# Mutating a nanobody against an Arthrobacter Hpt domain-containing protein

Target, the Hpt domain-containing protein from Arthrobacter: MIDYAIESLPLYSPGTLKDLERELENPEACNAFVQISIGMWDQRFYRLSRAAEDRDERLLMDVILSIESSSRMLGLLQLAALAGVLKTRLKHQDLDGVVGLLPSLEQCGTRSMRELQAAYPA

Starting nanobody, numbered sequentially along its chain: EVQLVESGGGLVQPGGSLTLSCAASGSTSSIKIMAWYRQAPGKKRELVAGITNVGYADYMDSVKGRFTISRDNAKNSVYLQMNSLRAEDTAVYYCAASLTLSLGEQYWGQGTLVTVSS

Modelled complex:
């Protein structure tokens, strides 16, 4: 079971992107940025899966860190927290624990992007 | 209608640098997103970096910190500065432009080849 506290977090929290909307003073440009970020998800998860298959720990950490940071910027609190768990396990040399969480990360990411897309329709 | 022409590809050694350029013509004021994609032999085309009309950008994980996308609105051009190049960066690089917020319908250049090899 993944951390019970993670499942209690919202998939999407609007605060960070609302701040970006104010900074840009251009809601369409903010939406454009969000669309670029959503467009990265499938290829990012694919790269993570390949790195896990290849047991490439350096690449795994690179992708996990990217997922964590982009999720925080987008307000994807559950995804960011789950990426943080994977980061910690990899730092402690628990590659099997990381691999075991990949299906949960994929589901969380897919659901998170759906929520984000609903908030920012293309 | 938008036409895109890439340039700047070539052969470079690992650790080297290249700057790709993409000049847009036609209905350029309608462009909402410009992006660079790449496709290595036998691989899926992947989004490398995208940039909004106000300069905000995002990058794929493997190029973050090494590649910088930028835009010169006066010249209707987008650039990709590629530093610390690696063999896995070898690909045909494509410039793309979206007139809508959808990345599903973009205009494409013909591509420029980047080869990273010792």
């Amino acid at each position: 079971m993944i951390d019970y506290a993670i499942e209690s977090l919202p998939l999407y929290s609007p605060g960070t992107l609302k701040d970006l909307e104010r900074e840009l003073e251009n809601p369409e440009a903010c939406n454009a940025f969000v669309q670029i970020s959503i467009g990265m998800w499938d290829q990012r998860f694919y790269r993570l899966s390949r790195a896990a298959e290849d047991r490439d720990e350096r690449l795994l950490m690179d992708v996990i860190l990217s997922i964590e940071s982009s999720s925080r910027m987008l307000g994807l609190l559950q995804l960011a927290a789950l990426a943080g768990v994977l980061k910690t396990r990899l730092k402690h040399q628990d590659l099997d624990g990381v691999v075991g969480l990949l299906p949960s990360l994929e589901q969380c990411g897919t659901r998170s992007m759906r929520e984000l897309q609903a908030a920012y329709p293309a | 209608e938008v036409q895109l022409v890439e340039s700047g590809g070539g052969l470079v050694q690992p650790g080297g640098s290249l700057t790709l350029s993409c000049a847009a013509s036609g209905s350029t004021s309608s462009i909402k997103i410009m992006a660079w994609y790449r496709q290595a032999p036998g691989k899926k085309r992947e989004l490398v970096a995208g940039i909004t009309n106000v300069g905000y950008a995002d990058y794929m994980d493997s190029v973050k910190g090494r590649f910088t996308i930028s835009r010169d609105n006066a010249k209707n051009s987008v650039y990709l500065q590629m530093n610390s190049l690696r063999a896995e960066d070898t690909a045909v690089y494509y410039c793309a432009a979206s007139l809508t917020l959808s990345l599903g319908e973009q205009y494409w250049g013909q591509g420029t080849l980047v080869t990273v090899s010792s």

Every structure and verdict here is a computed prediction of the interface, with nothing measured in a lab.

## S102N

Would S102N likely compromise the binder's hold on the target?

Result: Yes, probably severely. Ser102, in the binder's CDR3 loop, only grazes target Ala122, yet with the larger asparagine the binder cannot be placed with confidence. So light a contact does not explain the loss. The starting design remains the baseline, the design to beat.

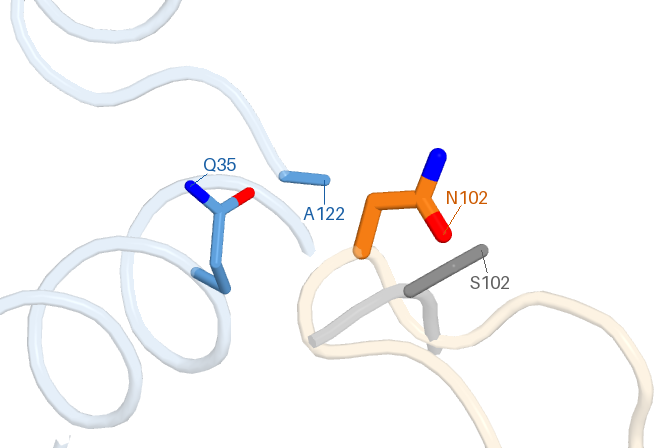
S102N near target Gln35 and Ala122, with the old side chain gray, the new one orange and target residues blue. Throughout, dashed lines are the polar contacts of just the one model drawn; some don't hold up in repeat predictions, and the text doesn't count them.

## T52I

Does the T52I variant outperform the baseline in predicted binding?

Result: No, it underperforms. Thr52 in CDR2 rests against target Ala32 and Phe33. Isoleucine keeps both and reaches target Ala29, but binder Val54 loses its own contact with that alanine. The longer side chain may simply crowd out its neighbor.

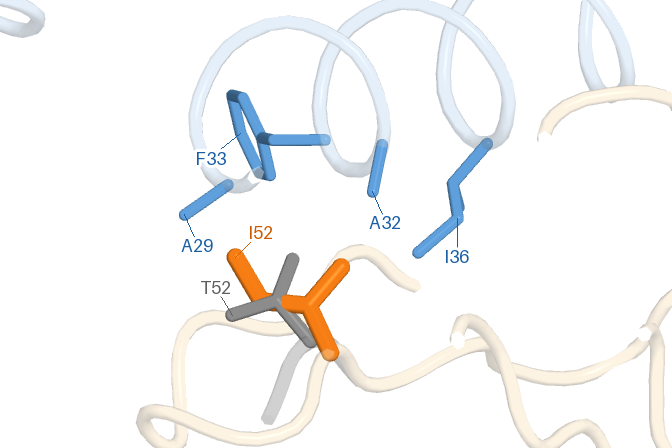
T52I with target Ala29, Ala32, Phe33 and Ile36.

## K32H and G50F

Which label fits K32H with G50F: beneficial, detrimental or neutral?

Result: Strongly detrimental, as modelled. Lys32 in CDR1 forms a salt bridge with target Glu28, while Gly50 in CDR2 brushes target Ile36. The variant has no dependable docking position. Histidine, mostly uncharged, probably gives up the bridge, and phenylalanine may not fit where there was no side chain. Either could be responsible.

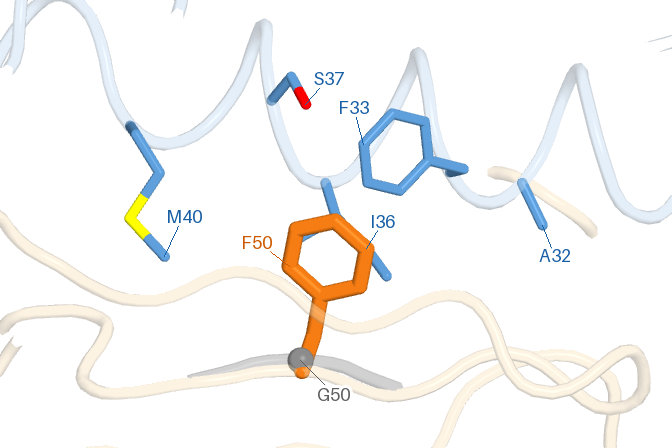
G50F overlaid on the baseline pose, with target Ala32, Phe33, Ile36, Ser37 and Met40.

## V54E

Would V54E be expected to loosen the binder's grip?

Result: Yes, the expected grip is far weaker. Val54 in CDR2 lies against target Ala29, and with glutamate the binder's placement becomes uncertain. An alanine methyl group offers a charge no partner, so the cost of stripping water from glutamate may go unpaid.

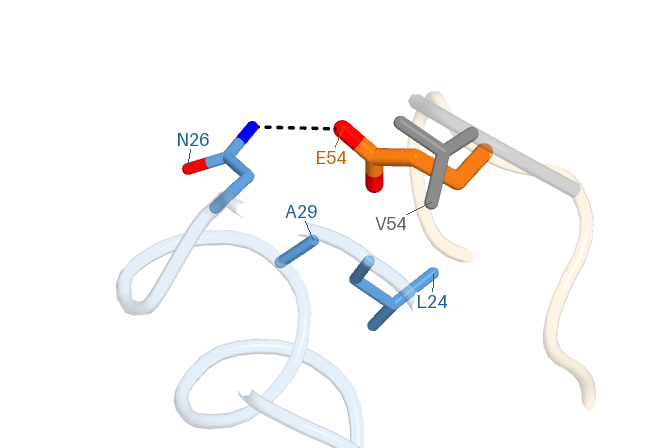
V54E beside target Leu24, Asn26 and Ala29.

## A57V and Y59D

Does the variant with A57V and Y59D beat the baseline at modelled binding?

Result: No, it falls far short. In CDR2, Ala57 skims target Phe33, and Tyr59 has a backbone hydrogen bond to target Arg44. No reliable complex emerges after the change. Aspartate might seem a natural partner for arginine, but a backbone bond does not mean the side chain points that way. The two effects cannot be separated.

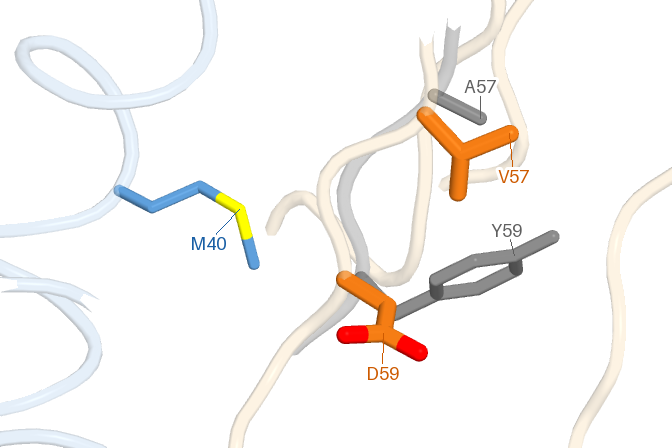
Y59D and A57V with target Met40.

## I51Y and Y56F

Is I51Y together with Y56F beneficial, detrimental or neutral?

Result: Detrimental, by a wide predicted margin. Both sit in CDR2, where Ile51 hardly reaches target Ile36 and Tyr56 covers target Leu20, Leu24 and Phe33. The mutated binder finds no convincing position. Y56F removes only a hydroxyl, whereas I51Y adds a large ring that could distort the loop, but neither is tested alone.

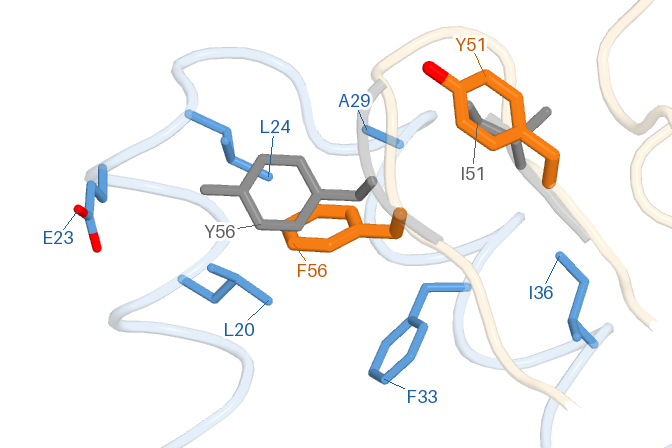
Y56F and I51Y with target Leu20, Glu23, Leu24, Ala29, Phe33 and Ile36.

## L103Y

Would L103Y likely weaken the hold on the target?

Result: Yes, it is predicted to weaken it greatly. Leu103 in CDR3 lightly meets Gln35, Ile36 and Gly39 along a target helix. With tyrosine, the docking is too uncertain to read. A light contact need not mean spare room, and the rigid ring may be too long here.

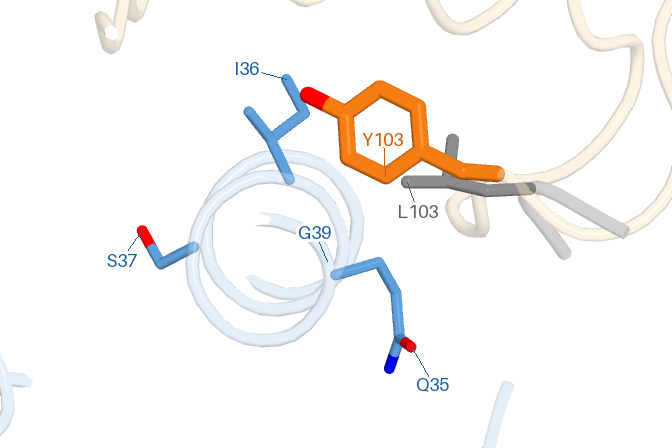
L103Y overlaid on the baseline pose, with target Gln35, Ile36, Ser37 and Gly39.

## S30G and N53T

Does the variant with S30G and N53T outperform the baseline in computed binding?

Result: Yes, it outperforms by far. Position 30 in CDR1 has no lasting target contact as either serine or glycine. Asn53 in CDR2 grazes target Asn26 and Ala29, while threonine makes no steady contact.

New contacts at these positions therefore do not explain the gain. Glycine allows unusual backbone angles and threonine restricts them, so either might favor a useful loop shape. Both mutations carry forward in the new baseline.

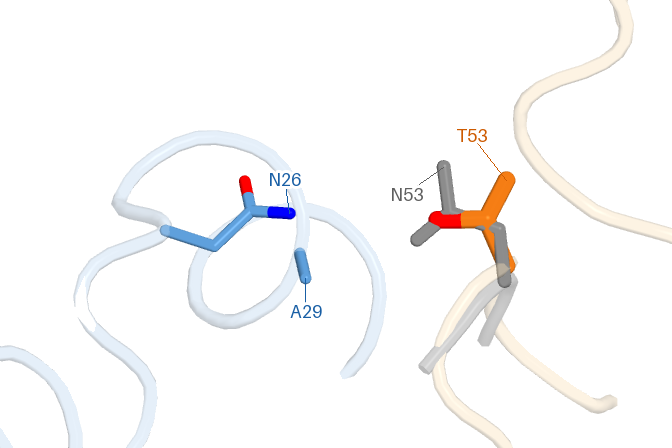
N53T near target Asn26 and Ala29.

## Y59W and L101I

How would you label Y59W with L101I: beneficial, detrimental or neutral?

Result: The prediction is heavily detrimental. In this baseline, Tyr59 in CDR2 just reaches target Met40 and Arg44, and Leu101 in CDR3 nestles against target Asn31, Ala32 and Ala122. The variant cannot be confidently positioned. Tryptophan's bulk or isoleucine's branching next to the backbone could be at fault.

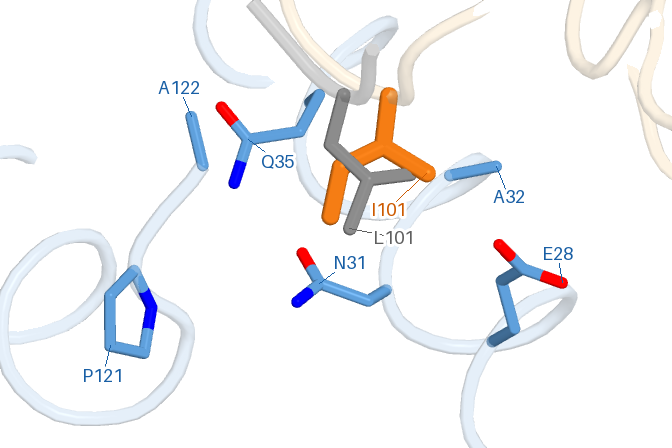
L101I among target Glu28, Asn31, Ala32, Gln35, Pro121 and Ala122.

## D58S

Would D58S likely compromise the binder's hold?

Result: Yes, it likely would. Asp58 in CDR2 leans on target Phe33 and hydrogen-bonds to target Ser37. Serine gives up both and touches target Met40 instead. Binder Val54 gains contact with target Asn26, and binder Met60 with target Met40 and Gln43. These additions apparently cannot replace what aspartate, a longer side chain and a strong hydrogen-bond acceptor, provides.

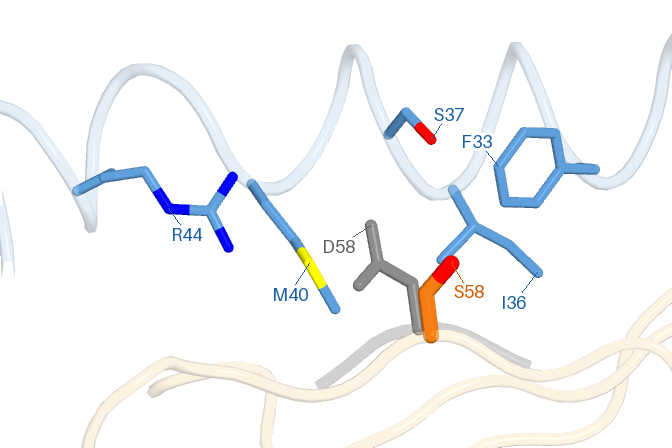
D58S with target Phe33, Ile36, Ser37, Met40 and Arg44.

## Y56L

Is the Y56L variant predicted to outperform the baseline at binding?

Result: Yes, it comes out ahead. In the current baseline, Tyr56 in CDR2 contacts target Leu20 and Phe33. Leucine keeps both and adds target Leu24, which tyrosine also reached in the starting design. A branched, wholly nonpolar side chain plausibly fits this hydrophobic patch more closely than a flat ring with a hydroxyl. Y56L joins the baseline.

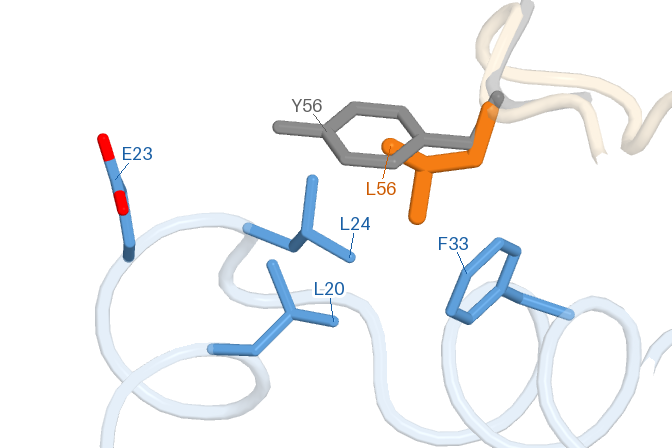
Y56L with target Leu20, Glu23, Leu24 and Phe33.

## G50R and L101P

Are G50R and L101P jointly beneficial, detrimental or neutral?

Result: Sharply detrimental in the prediction. Gly50 in CDR2 sits just within reach of target Ile36, and Leu101 in CDR3 presses on target Asn31, Ala32 and Ala122. The pair leaves no trustworthy arrangement. Arginine brings bulk and charge toward a hydrophobic residue, while proline shortens the side chain and constrains the backbone. Either might be enough.

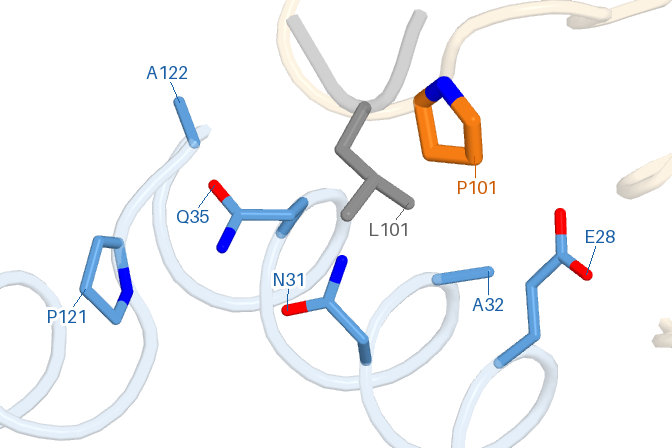
L101P among target Glu28, Asn31, Ala32, Gln35, Pro121 and Ala122.

## T52N and L103A

Would T52N with L103A be expected to undermine the hold?

Result: Yes, the expected loss is large. Thr52 in CDR2 sits against target Ala32 and Phe33, and Leu103 in CDR3 skims target Gln35, Ile36 and Gly39. The variant's placement is unresolved. Both mutations remove nonpolar surface facing the same target helix, a possible cause, though neither can be singled out.

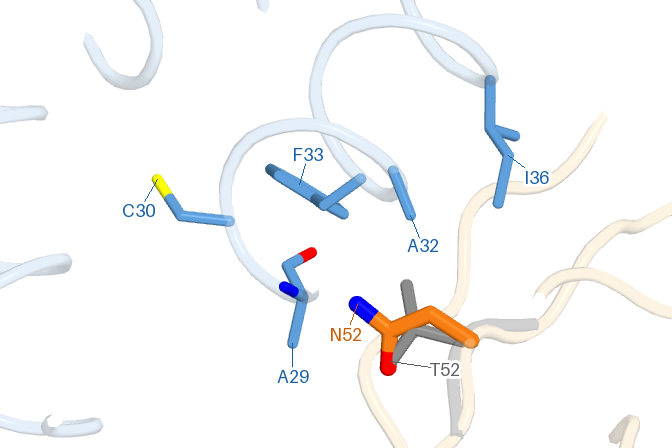
T52N overlaid on the baseline pose, with target Ala29, Cys30, Ala32, Phe33 and Ile36.

## G50N

Does the G50N variant surpass the baseline in modelled binding?

Result: No, it trails far behind. Gly50 in CDR2 makes only glancing contact with target Ile36, yet asparagine alone is enough to make the docking unreliable. Together with the paired phenylalanine and arginine variants, this suggests that position 50 has little room for a side chain.

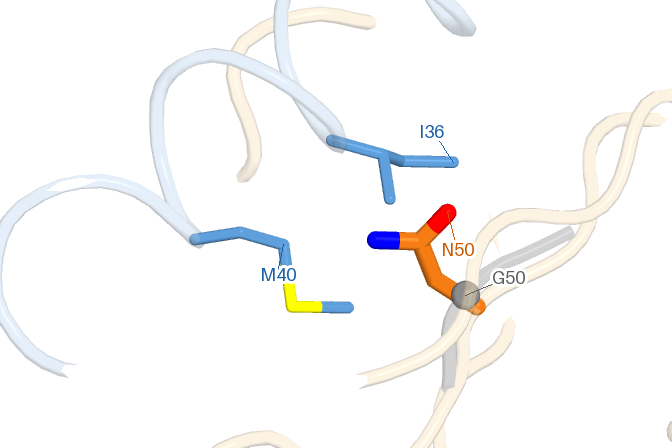
G50N overlaid on the baseline pose, with target Ile36 and Met40.

## L99V

Which label suits L99V: beneficial, detrimental or neutral?

Result: Neutral, as computed. Neither leucine nor valine at this CDR3 position keeps contact with the target, which may be why the swap is tolerated. Binder Leu101 picks up target Glu28 without evident benefit. The baseline retains Leu99.

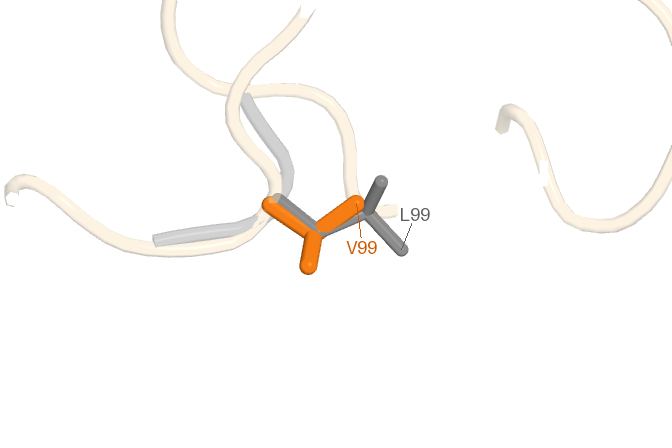
L99V, with no target residue near enough to be drawn.

## T52H

Would T52H likely compromise the grip on the target?

Result: Yes, probably by a great deal. In CDR2, histidine keeps threonine's contact with target Ala32 but trades target Phe33 for Glu28 and Ala29. Binder Asp58 gains target Phe33, and binder Leu101 gains target Glu28.

Meanwhile, binder Val54 loses target Ala29, binder Leu56 loses target Leu20, and the salt bridge from framework Asp61 to target Arg47 breaks. As with isoleucine, a larger residue here seems to displace other contacts, this time across the interface.

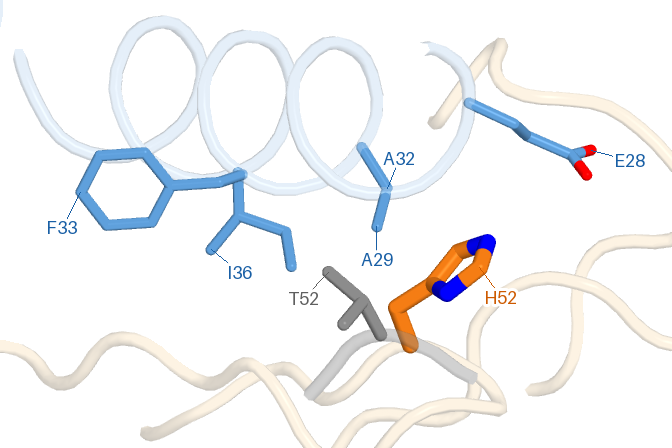
T52H with target Glu28, Ala29, Ala32, Phe33 and Ile36.

## L101V

Does the L101V variant outperform the baseline in predicted binding?

Result: No, they perform about alike. Valine in CDR3 keeps leucine's contacts with target Asn31, Ala32 and Ala122, and adds target Gln35. A smaller aliphatic side chain appears sufficient, but the baseline keeps Leu101.

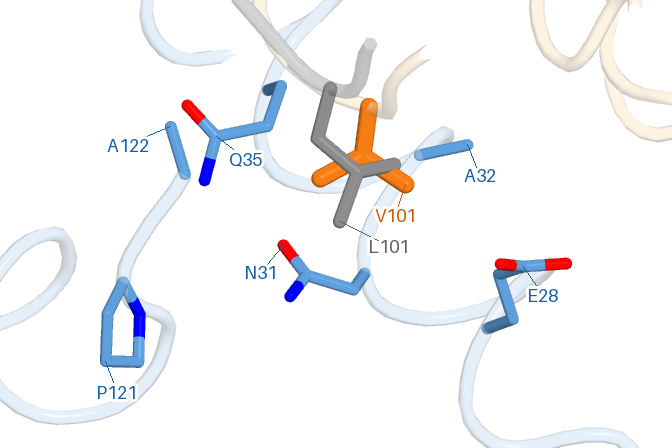
L101V among target Glu28, Asn31, Ala32, Gln35, Pro121 and Ala122.

## S30G, N53T and Y56L together

The best design carries these three mutations and is predicted to bind far better than the start.

Its sequence: EVQLVESGGGLVQPGGSLTLSCAASGSTSGIKIMAWYRQAPGKKRELVAGITTVGLADYMDSVKGRFTISRDNAKNSVYLQMNSLRAEDTAVYYCAASLTLSLGEQYWGQGTLVTVSS

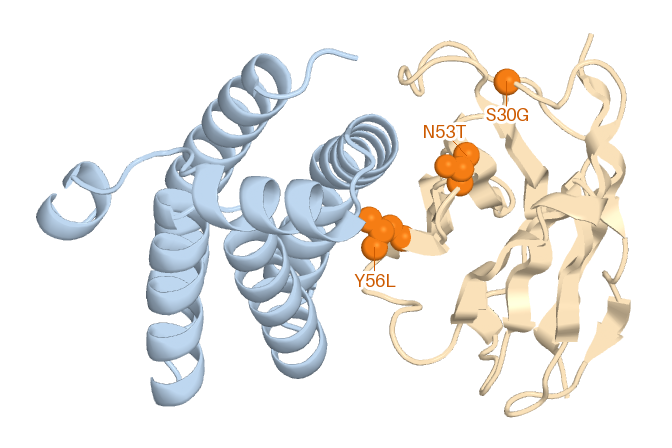
The whole final complex, with the target pale blue, the binder pale orange and side chains that differ from the start as orange spheres.

## What this target wants from a binder

The predictions favor compact, largely nonpolar side chains against the target's helices. In CDR2, Leu56 covers target Leu20, Leu24 and Phe33, Val54 meets target Ala29, and Thr52 fits against target Ala32 and Phe33. Ile33 in CDR1 lies on target Ala32 and Ile36. At binder position 101, either leucine or valine serves against target Asn31, Ala32 and Ala122.

Polar partners surround this core in the modelled complex. Binder Lys32 and Asp61 form salt bridges with target Glu28 and Arg47, respectively. Binder Asp58, favored over serine, hydrogen-bonds to target Ser37, and binder Tyr59 has a backbone hydrogen bond to target Arg44. In the framework, Leu47 meets target Met40 and Gln43, Met60 rests on target Arg47, and Lys64 hydrogen-bonds to target Ser66 despite the like charge of target Arg44 nearby. No variant tests the framework positions.

The predictions also favor binder Gly30 and Thr53 as a pair, although neither steadily touches the target. They argue against replacing binder Gly50, enlarging Thr52, putting a negative charge at Val54, or introducing asparagine at 102 or tyrosine at 103. Small residues and light contacts should not be read as empty space to fill.